The target was Tae4, a type VI secretion system amidase effector from Gammaproteobacteria.

Target sequence: MRPSFHKLSSNFYSATAYMPNYLSGDKLYDEVGLSYQGLIKQNAAYANTCATRMSLALLKSGIIFDGRLQIKSGKFKGRYLETGAKLLADQLMRPSVFGKPKIYRPNNFSNQVLGSKGVVLFWKIDGYGGGHIDLIDSTNVDNDAECSSACYYDCREIWFWELK

Starting nanobody, numbered sequentially along its chain: QVQLQESGGGLVQPGGSLRLSCAASGFTYEIGAMSWVRQAPGEGREWVSSIIVRDGSTYYDDSVKGRFTIARDNVKNTLYLLMDSLKSDDTAVYYCTTHPMGPDDDESRDVWGQGTQVTVSS

Predicted starting complex, target first:
């Protein structure tokens, strides 16, 4: 069952320093009893936090899913984060979670979701082969995904779960 | 397609300084992080420092903290590593890399440069 956009977004920490809901990566991981720098030392890809931020927002919104990184302290101790954007999207695709997304091609996505809001995965971003998971609110210009134009225009496909 | 080219390595005496550069070509990428990683002969790769592109925050391995500074020039799309107070233990090939996505088991591919040699002579 999908949460409202308001519930999910109210629990979402922004990665953008000037946003009022900003939280740095090290404080994000401190909240769940993990060391951001320690994770980066093991695998520098942990420096990118998009799926962790979404995972934590989902947990705070009462959503049940599987993940690979166990929370070590705080309200959700013993629960799991999913730190991979595509792996988290695969969890959301399950009927018991969000169900199937609508799948778009990049150059027509923005027009087709005007007036909608929800969770987005940009998959197979050109040059890197990975993905980015985020919130978008196409009812408000200021709430675009925290991603470059390459996400919107230079990826293989875009998954979108509309939220009310 | 993103390509990375390191430069600025060389031979220095202990206590010396170097500035490494990593020029990125291809499209500008404003998500994720950029890092320096080093590899000494016969050893595994060792993380040195990262900068988070969106908020500019920086992180350093304890072995280099206070001696090395990571910086990014957004206009030139260039990553720097300023290395001061160099020690023999800093001898390695230094690579820059980008981390546009979080760790995915099946699909994430970091982009790596060819490396630049730093040698701190005894």
């Amino acid at each position: 069952m999908r949460p409202s956009f308001h519930k999910l977004s109210s629990n979402f920490y922004s990665a953008t320093a000037y946003m009022p809901n900003y939280l740095s990566g090290d404080k994000l991981y401190d909240e769940v009893g993990l060391s951001y720098q320690g994770l980066i030392k093991q695998n520098a890809a942990y420096a990118n936090t998009c799926a962790t931020r979404m995972s934590l927002a989902l947990l705070k919104s009462g959503i049940i899913f599987d993940g690979r990184l166990q929370i070590k302290s705080g309200k959700f101790k013993g629960r799991y984060l999913e730190t991979g954007a595509k792996l988290l999207a695969d969890q959301l695709m399950r009927p018991s979670v969000f169900g199937k997304p609508k799948i778009y091609r990049p150059n027509n996505f923005s027009n087709q979701v005007l007036g909608s809001k929800g969770v987005v995965l940009f998959w197979k971003i050109d040059g890197y082969g990975g993905g980015h998971i985020d919130l978008i609110d196409s009812t408000n210009v200021d709430n675009d995904a925290e991603c470059s134009s390459a996400c919107y225009y230079d990826c293989r496909e875009i998954w979108f779960w509309e939220l009310k | 397609q993103v390509q990375l080219q390191e430069s600025g390595g060389g031979l220095v005496q202990p206590g010396g300084s170097l500035r490494l550069s990593c020029a990125a070509s291809g499209f500008t990428y404003e998500i994720g992080a950029m890092s320096w990683v080093r590899q000494a002969p016969g050893e595994g790769r060792e993380w040195v420092s990262s900068i988070i592109v969106r908020d500019g925050s920086t992180y350093y391995d304890d072995s280099v903290k206070g001696r090395f500074t990571i910086a990014r020039d957004n206009v030139k799309n260039t990553l720097y590593l300023l290395m001061d107070s160099l020690k023999s233990d800093d001898t390695a090939v230094y690579y820059c890399t980008t981390h546009p996505m979080g760790p995915d088991d099946d699909e994430s591919r970091d982009v790596w440069g060819q490396g630049t040699q730093v040698t701190v002579s005894s």

All structures and binding effects described here came from computational prediction, not from experiment.

The first design put leucine in place of Gly102 in the binder's CDR3, and it ranked far lower than the start. Glycine had made only glancing contact with the target's Ala45, Asn48 and Thr83, and with leucine the binder could not be placed reliably. The site may have had no room for a side chain, or the loop may have needed glycine's backbone freedom. The start remained the running best.

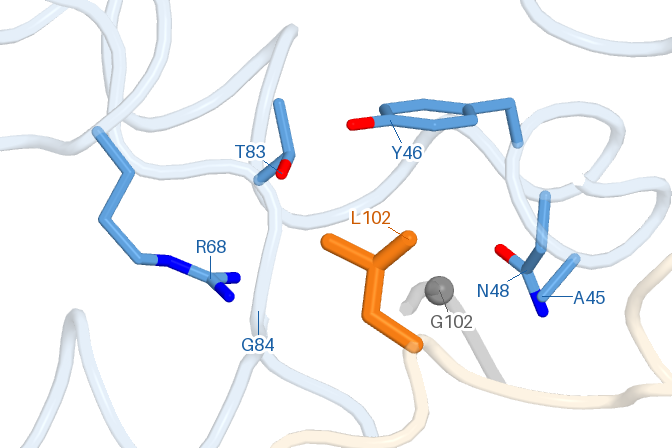
Leucine (orange) in place of Gly102 (gray), overlaid on the earlier pose, with target residues including Ala45, Asn48 and Thr83 in blue. Throughout, dashed lines are the polar contacts of just the one model drawn; the text follows the consensus of the predictions, so the two can differ.

Proline in place of Asp106, also in CDR3, was predicted to improve binding. The aspartate had no consistent partner, whereas proline rested against the target's Leu87. Its nonpolar ring suited a leucine neighbor and may also have stiffened the loop. Elsewhere, binder Val2 gained contact with target Gly127, and binder Val111 left target Tyr128. This design became the running best.

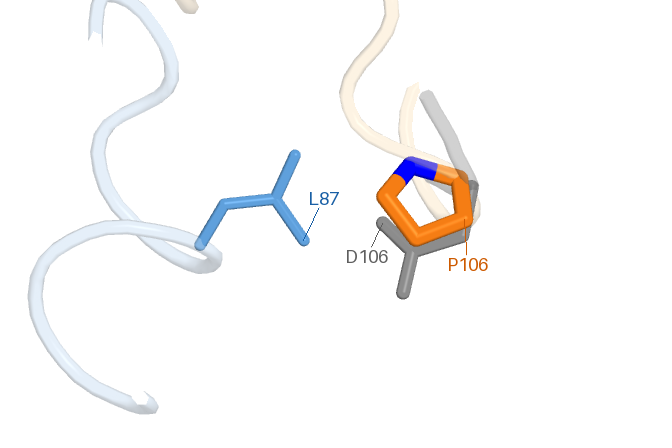
Proline in place of Asp106, shown with the target's Leu87.

The next design combined isoleucine in place of Thr28 in CDR1 with isoleucine in place of Pro100 in CDR3, and it ranked higher. Position 28 went from grazing the target's Tyr128 to grazing its Ser148. Position 100 kept its backbone hydrogen bond to target Asn48 and its packing against Tyr128, while binder Val2 lost target Gly127. These contacts did not explain the gain, and neither edit could be credited alone. Both were carried forward.

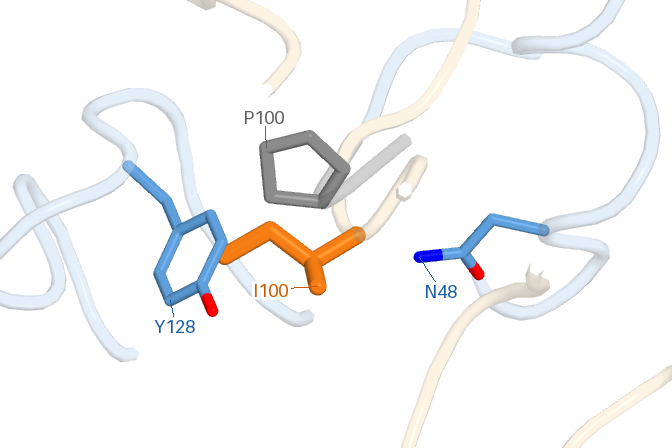
Isoleucine in place of Pro100, shown with the target's Asn48 and Tyr128.

With phenylalanine in place of Tyr59 in CDR2, predicted binding was much weaker. Tyrosine had lain against the target's Asp26 and Tyr36 and formed a hydrogen bond to Asp26. Phenylalanine, lacking the hydroxyl, met Tyr36, Gln37 and Ile40 instead, and the binder's Ile31, Arg54 and Asp55 each lost packing. Ring contact apparently could not replace the polar link to Asp26, so tyrosine stayed.

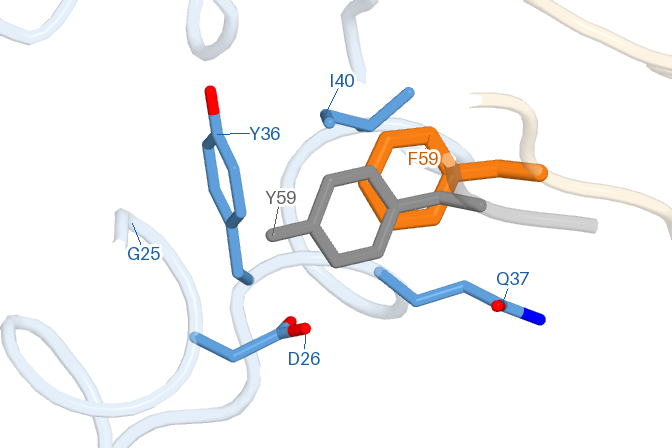
Phenylalanine in place of Tyr59, with the target's Asp26, Tyr36, Gln37 and Ile40.

Aspartate in place of Glu30 in CDR1 gave a better predicted binder. Glutamate had made no lasting contact, but aspartate sat against the target's Cys147 and Ser148 and hydrogen-bonded to the Ser148 backbone. The backbone of binder Ile31 also gained a hydrogen bond to target Asn48. Since the charge was unchanged, the shorter reach probably suited this target loop. The edit joined the running best.

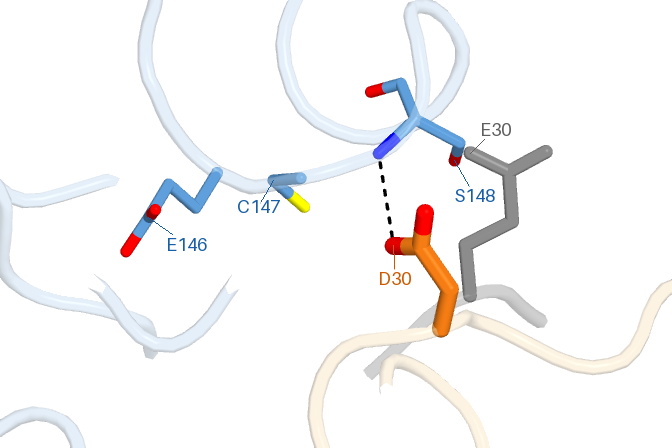
Aspartate in place of Glu30, with the target's Glu146, Cys147 and Ser148.

Serine in place of Pro103 in CDR3 was predicted to be deleterious. Proline had nestled against the target's Ala45, Tyr46 and Thr83, with a backbone hydrogen bond to Arg68. Serine only brushed this region, and hydrogen bonds from the binder's Ile31 and Tyr59 disappeared too. A small polar side chain seemed a poor substitute for the rigid, nonpolar ring, and the edit was dropped.

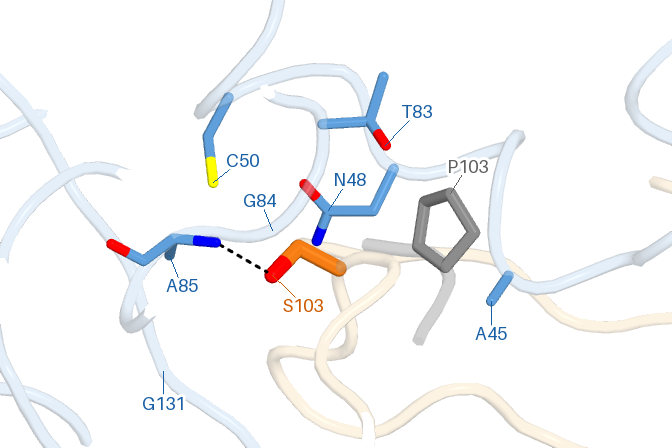
Serine in place of Pro103, with the earlier binder overlaid on the new pose near the target's Ala45, Asn48 and Thr83.

Arginine in place of the same Pro103 ranked lower than the running best. It touched and hydrogen-bonded to the target's Tyr46, but gave up proline's other contacts and brought a positive charge close to target Arg68. The binder's Ile52, Met101 and Pro106 also lost packing. Repulsion and a poorer fit plausibly outweighed the new bond, and proline was retained.

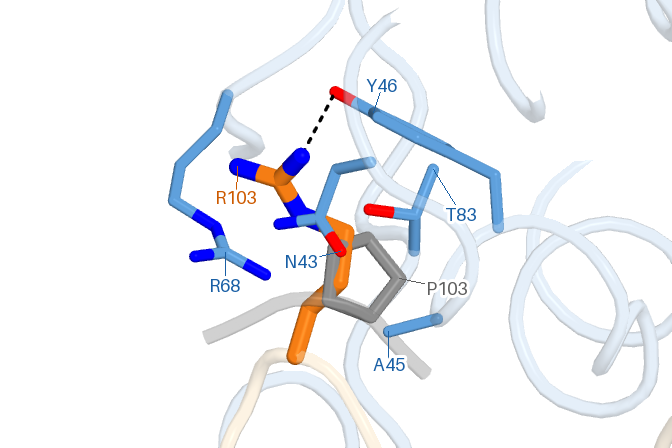
Arginine in place of Pro103, with the target's Ala45, Tyr46, Arg68 and Thr83.

Tyrosine in place of Ile31 in CDR1, together with isoleucine in place of Asp105 in CDR3, was predicted to impair binding greatly. Tyrosine kept contact with the target's Asn48 and His132, lost Cys147, and reached Ala15, Cys50 and Glu146. Asp105 had hydrogen-bonded to the target backbone at Ala85, Lys86 and Leu87, whereas isoleucine merely leaned on Trp123. The pose shifted, adding hydrogen bonds elsewhere but breaking the contacts of binder Phe27. Losing the aspartate's bonds was a plausible cause, although this design could not separate the edits. Neither was kept.

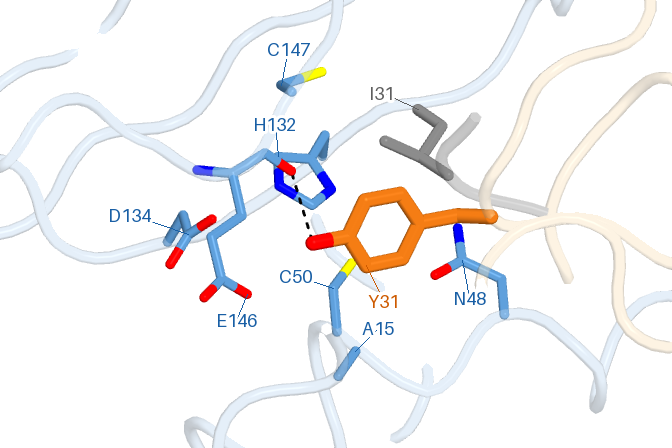
Tyrosine in place of Ile31, with target residues including Ala15, Asn48, His132 and Glu146.

Another design paired leucine in place of Asp55 in CDR2 with alanine in place of Gly102 in CDR3. It ranked far lower and was set aside. No dependable pose emerged, so its contacts could not be read. Leucine could not have reproduced the aspartate side chain's hydrogen bonding to target Tyr22, and alanine may have disturbed position 102 as leucine had earlier. Either edit, or both, could have been responsible.

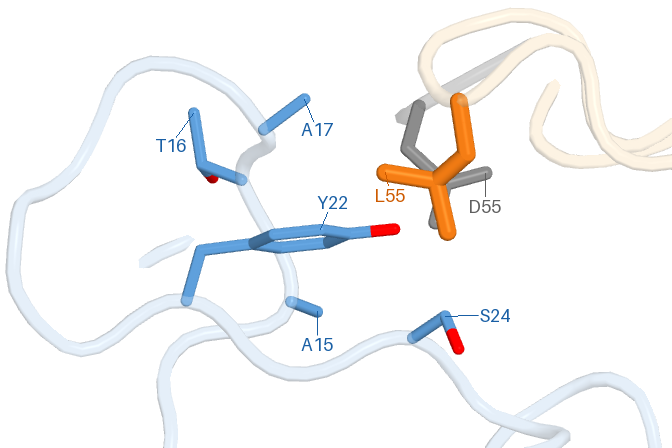
Leucine in place of Asp55, with target residues including Thr16, Tyr22 and Ser24.

Alanine in place of Pro103 in CDR3 made a poorer predicted binder. It preserved the contact with target Tyr46 and the backbone bond to Arg68, but not the packing against Ala45 and Thr83. Backbone bonds from the binder's Phe27 and Ile31 were also lost. Serine, arginine and alanine had all given up some of proline's packing, which suggested that the ring's shape mattered. Proline stayed.

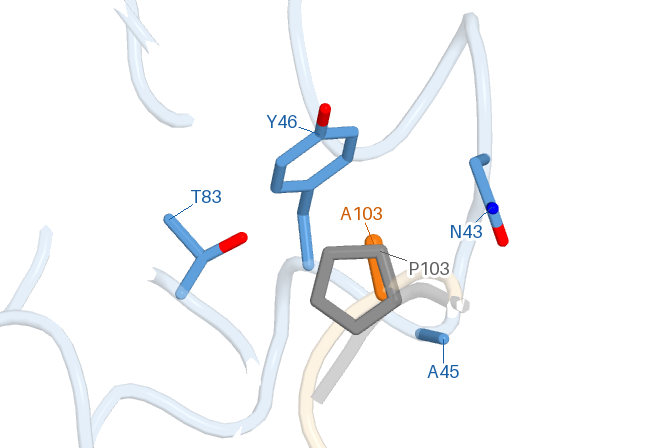
Alanine in place of Pro103, with the target's Asn43, Ala45, Tyr46 and Thr83.

With phenylalanine in place of Asp105 in CDR3, predicted binding was far weaker. The ring lay against the target's Lys86 and Trp123, but the hydrogen bonds to the backbone of Ala85, Lys86 and Leu87 vanished, and binder Asp104 came near the like-charged target Glu82. A carboxylate can cap the exposed backbone NH groups at the start of a helix, and Asp105 probably did so here. Neither phenylalanine nor isoleucine could fill that role. Aspartate was retained.

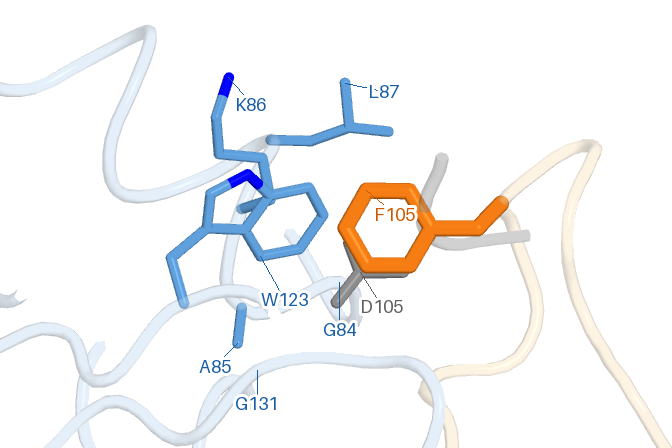
Phenylalanine in place of Asp105, with the target's Ala85, Lys86, Leu87 and Trp123.

Tryptophan in place of the neighboring Asp104 was predicted to be strongly deleterious. Aspartate had formed a salt bridge with the target's Arg68. Tryptophan instead pressed against Tyr46 and Arg68, while the binder's Asp30, Ile31 and Tyr59 lost contacts. The larger surface apparently did not compensate for the lost charge pairing, and the running best was unchanged.

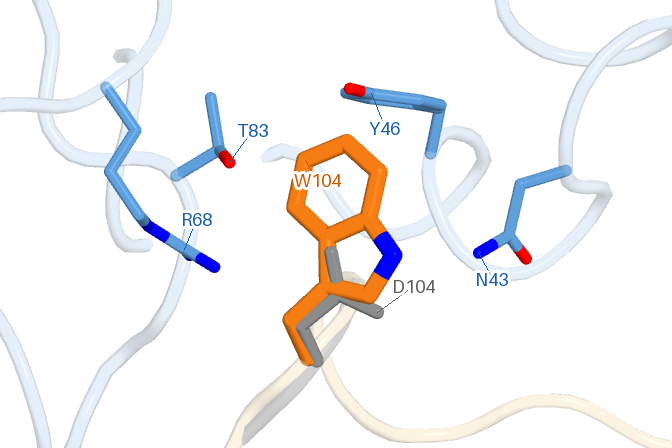
Tryptophan in place of Asp104, with the target's Asn43, Tyr46, Arg68 and Thr83.

A design with glutamate in place of Phe27 in CDR1 ranked much lower. Phenylalanine had covered the target's Ser148 and Ala150 while its backbone hydrogen-bonded to Tyr128. The variant's position on the target was too uncertain to interpret. Exchanging an aromatic ring for a charge may have been costly on this uncharged patch, and the edit was discarded.

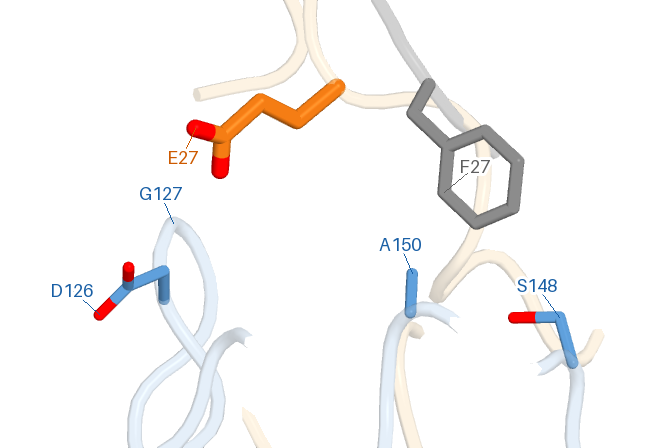
Glutamate in place of Phe27, overlaid on the earlier pose, with the target's Asp126, Gly127, Ser148 and Ala150.

Phenylalanine in place of Tyr29 in CDR1 was predicted to impair binding. The ring still met the target's Ile125 and Tyr128, but lost Ala150, Cys151 and the hydrogen bond to the Asp126 backbone. The binder's Phe27 and Ile31 lost backbone bonds as well. The hydroxyl may have helped seat this part of CDR1, and tyrosine was kept.

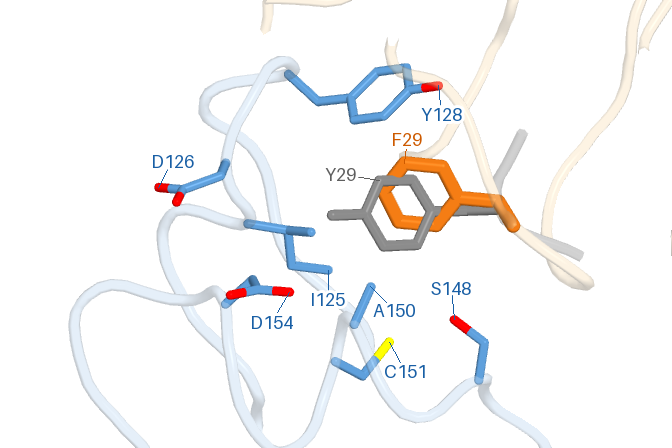
Phenylalanine in place of Tyr29, with target residues including Ile125, Asp126, Tyr128 and Ala150.

Isoleucine in place of Tyr29, combined with serine in place of Ile31, gave a poorer predicted binder. Ile29 touched the target's Tyr128 and Cys147 but lacked tyrosine's bond to Asp126. Ser31 hydrogen-bonded to target Asn48 but gave up the packing against His132 and Cys147, and several CDR3 contacts also lapsed. The smaller side chains probably filled the interface less well, though their separate effects were unknown. Neither was carried forward.

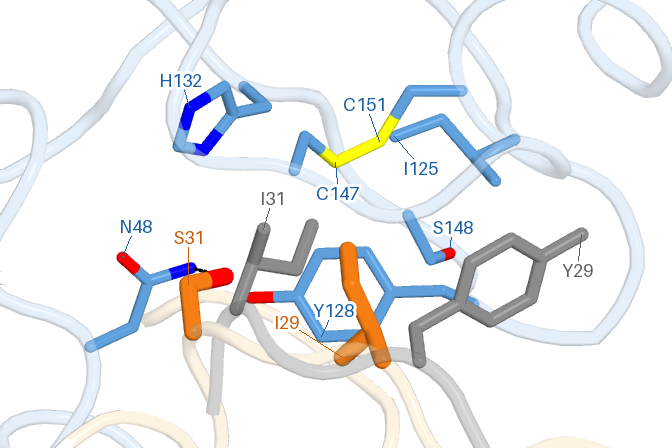
Isoleucine in place of Tyr29 and serine in place of Ile31, with target residues including Asn48, Tyr128, His132 and Cys147.

With glycine in place of Met101 in CDR3, predicted binding was stronger. Methionine had lain along the target's Gly129, Gly130 and Gly131, whereas glycine made backbone hydrogen bonds to Asn48 and Tyr128. Binder Ile31 gained packing against Tyr128, although the binder's Val2 and Phe27 lost contacts. Removing the side chain may have let the main chain approach and turn toward its polar partners. The edit was kept.

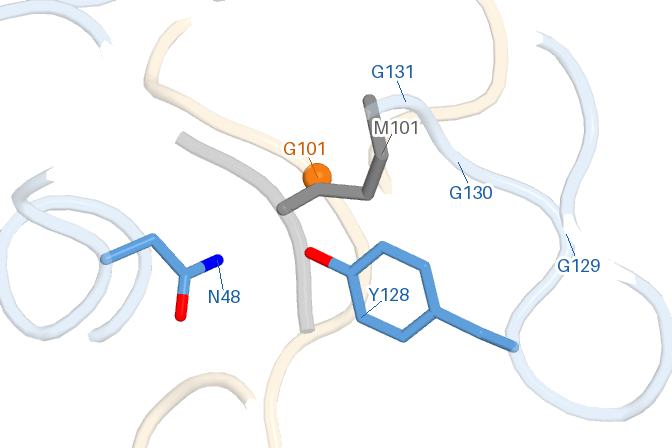
Glycine in place of Met101, with the target's Asn48 and Tyr128 through Gly131.

That design was the best overall. It carried Ile28, Asp30, Ile100, Gly101 and Pro106, ranked far higher than the start, and had a confidently predicted interface.

Final sequence: QVQLQESGGGLVQPGGSLRLSCAASGFIYDIGAMSWVRQAPGEGREWVSSIIVRDGSTYYDDSVKGRFTIARDNVKNTLYLLMDSLKSDDTAVYYCTTHIGGPDDPESRDVWGQGTQVTVSS

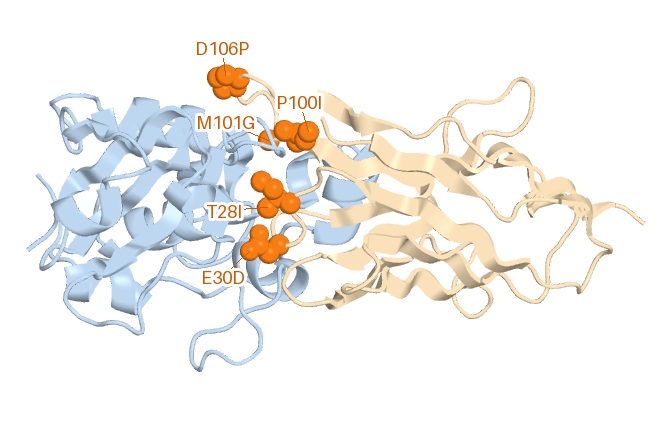
The final complex, with the target in pale blue, the binder in pale orange and the side chains that differ from the start as orange spheres.

Against Tae4, the predictions favored a CDR3 with precise shape and polar pairing. They preferred glycine at binder positions 101 and 102, proline at 103 against the target's Ala45, Tyr46 and Thr83, and proline at 106 against its Leu87. Between the prolines, aspartate at 104 paired with target Arg68, and aspartate at 105 bonded to the helical backbone from Ala85 to Leu87.

In CDR2 they favored tyrosine at 59, with its hydroxyl available to target Asp26. In CDR1 they favored the short aspartate at 30 beside target Ser148, along with phenylalanine at 27 and tyrosine at 29. Those rings were tested before Gly101 arrived, however, and in the final model binder Ile28 occupied the patch of target Ile125, Tyr128 and Ala150. Binder positions 28, 31, 55 and 100 changed only in paired edits, so their individual preferences remained open. The binder's Trp47, Arg54, Asp61 and Glu107 were among the contacts never varied.

The predictions disfavored bulk at 102, a positive charge at 103 near target Arg68, an acid at 27, removal of the tyrosine hydroxyls at 29 and 59, and large hydrophobic side chains in place of the aspartates at 104 and 105.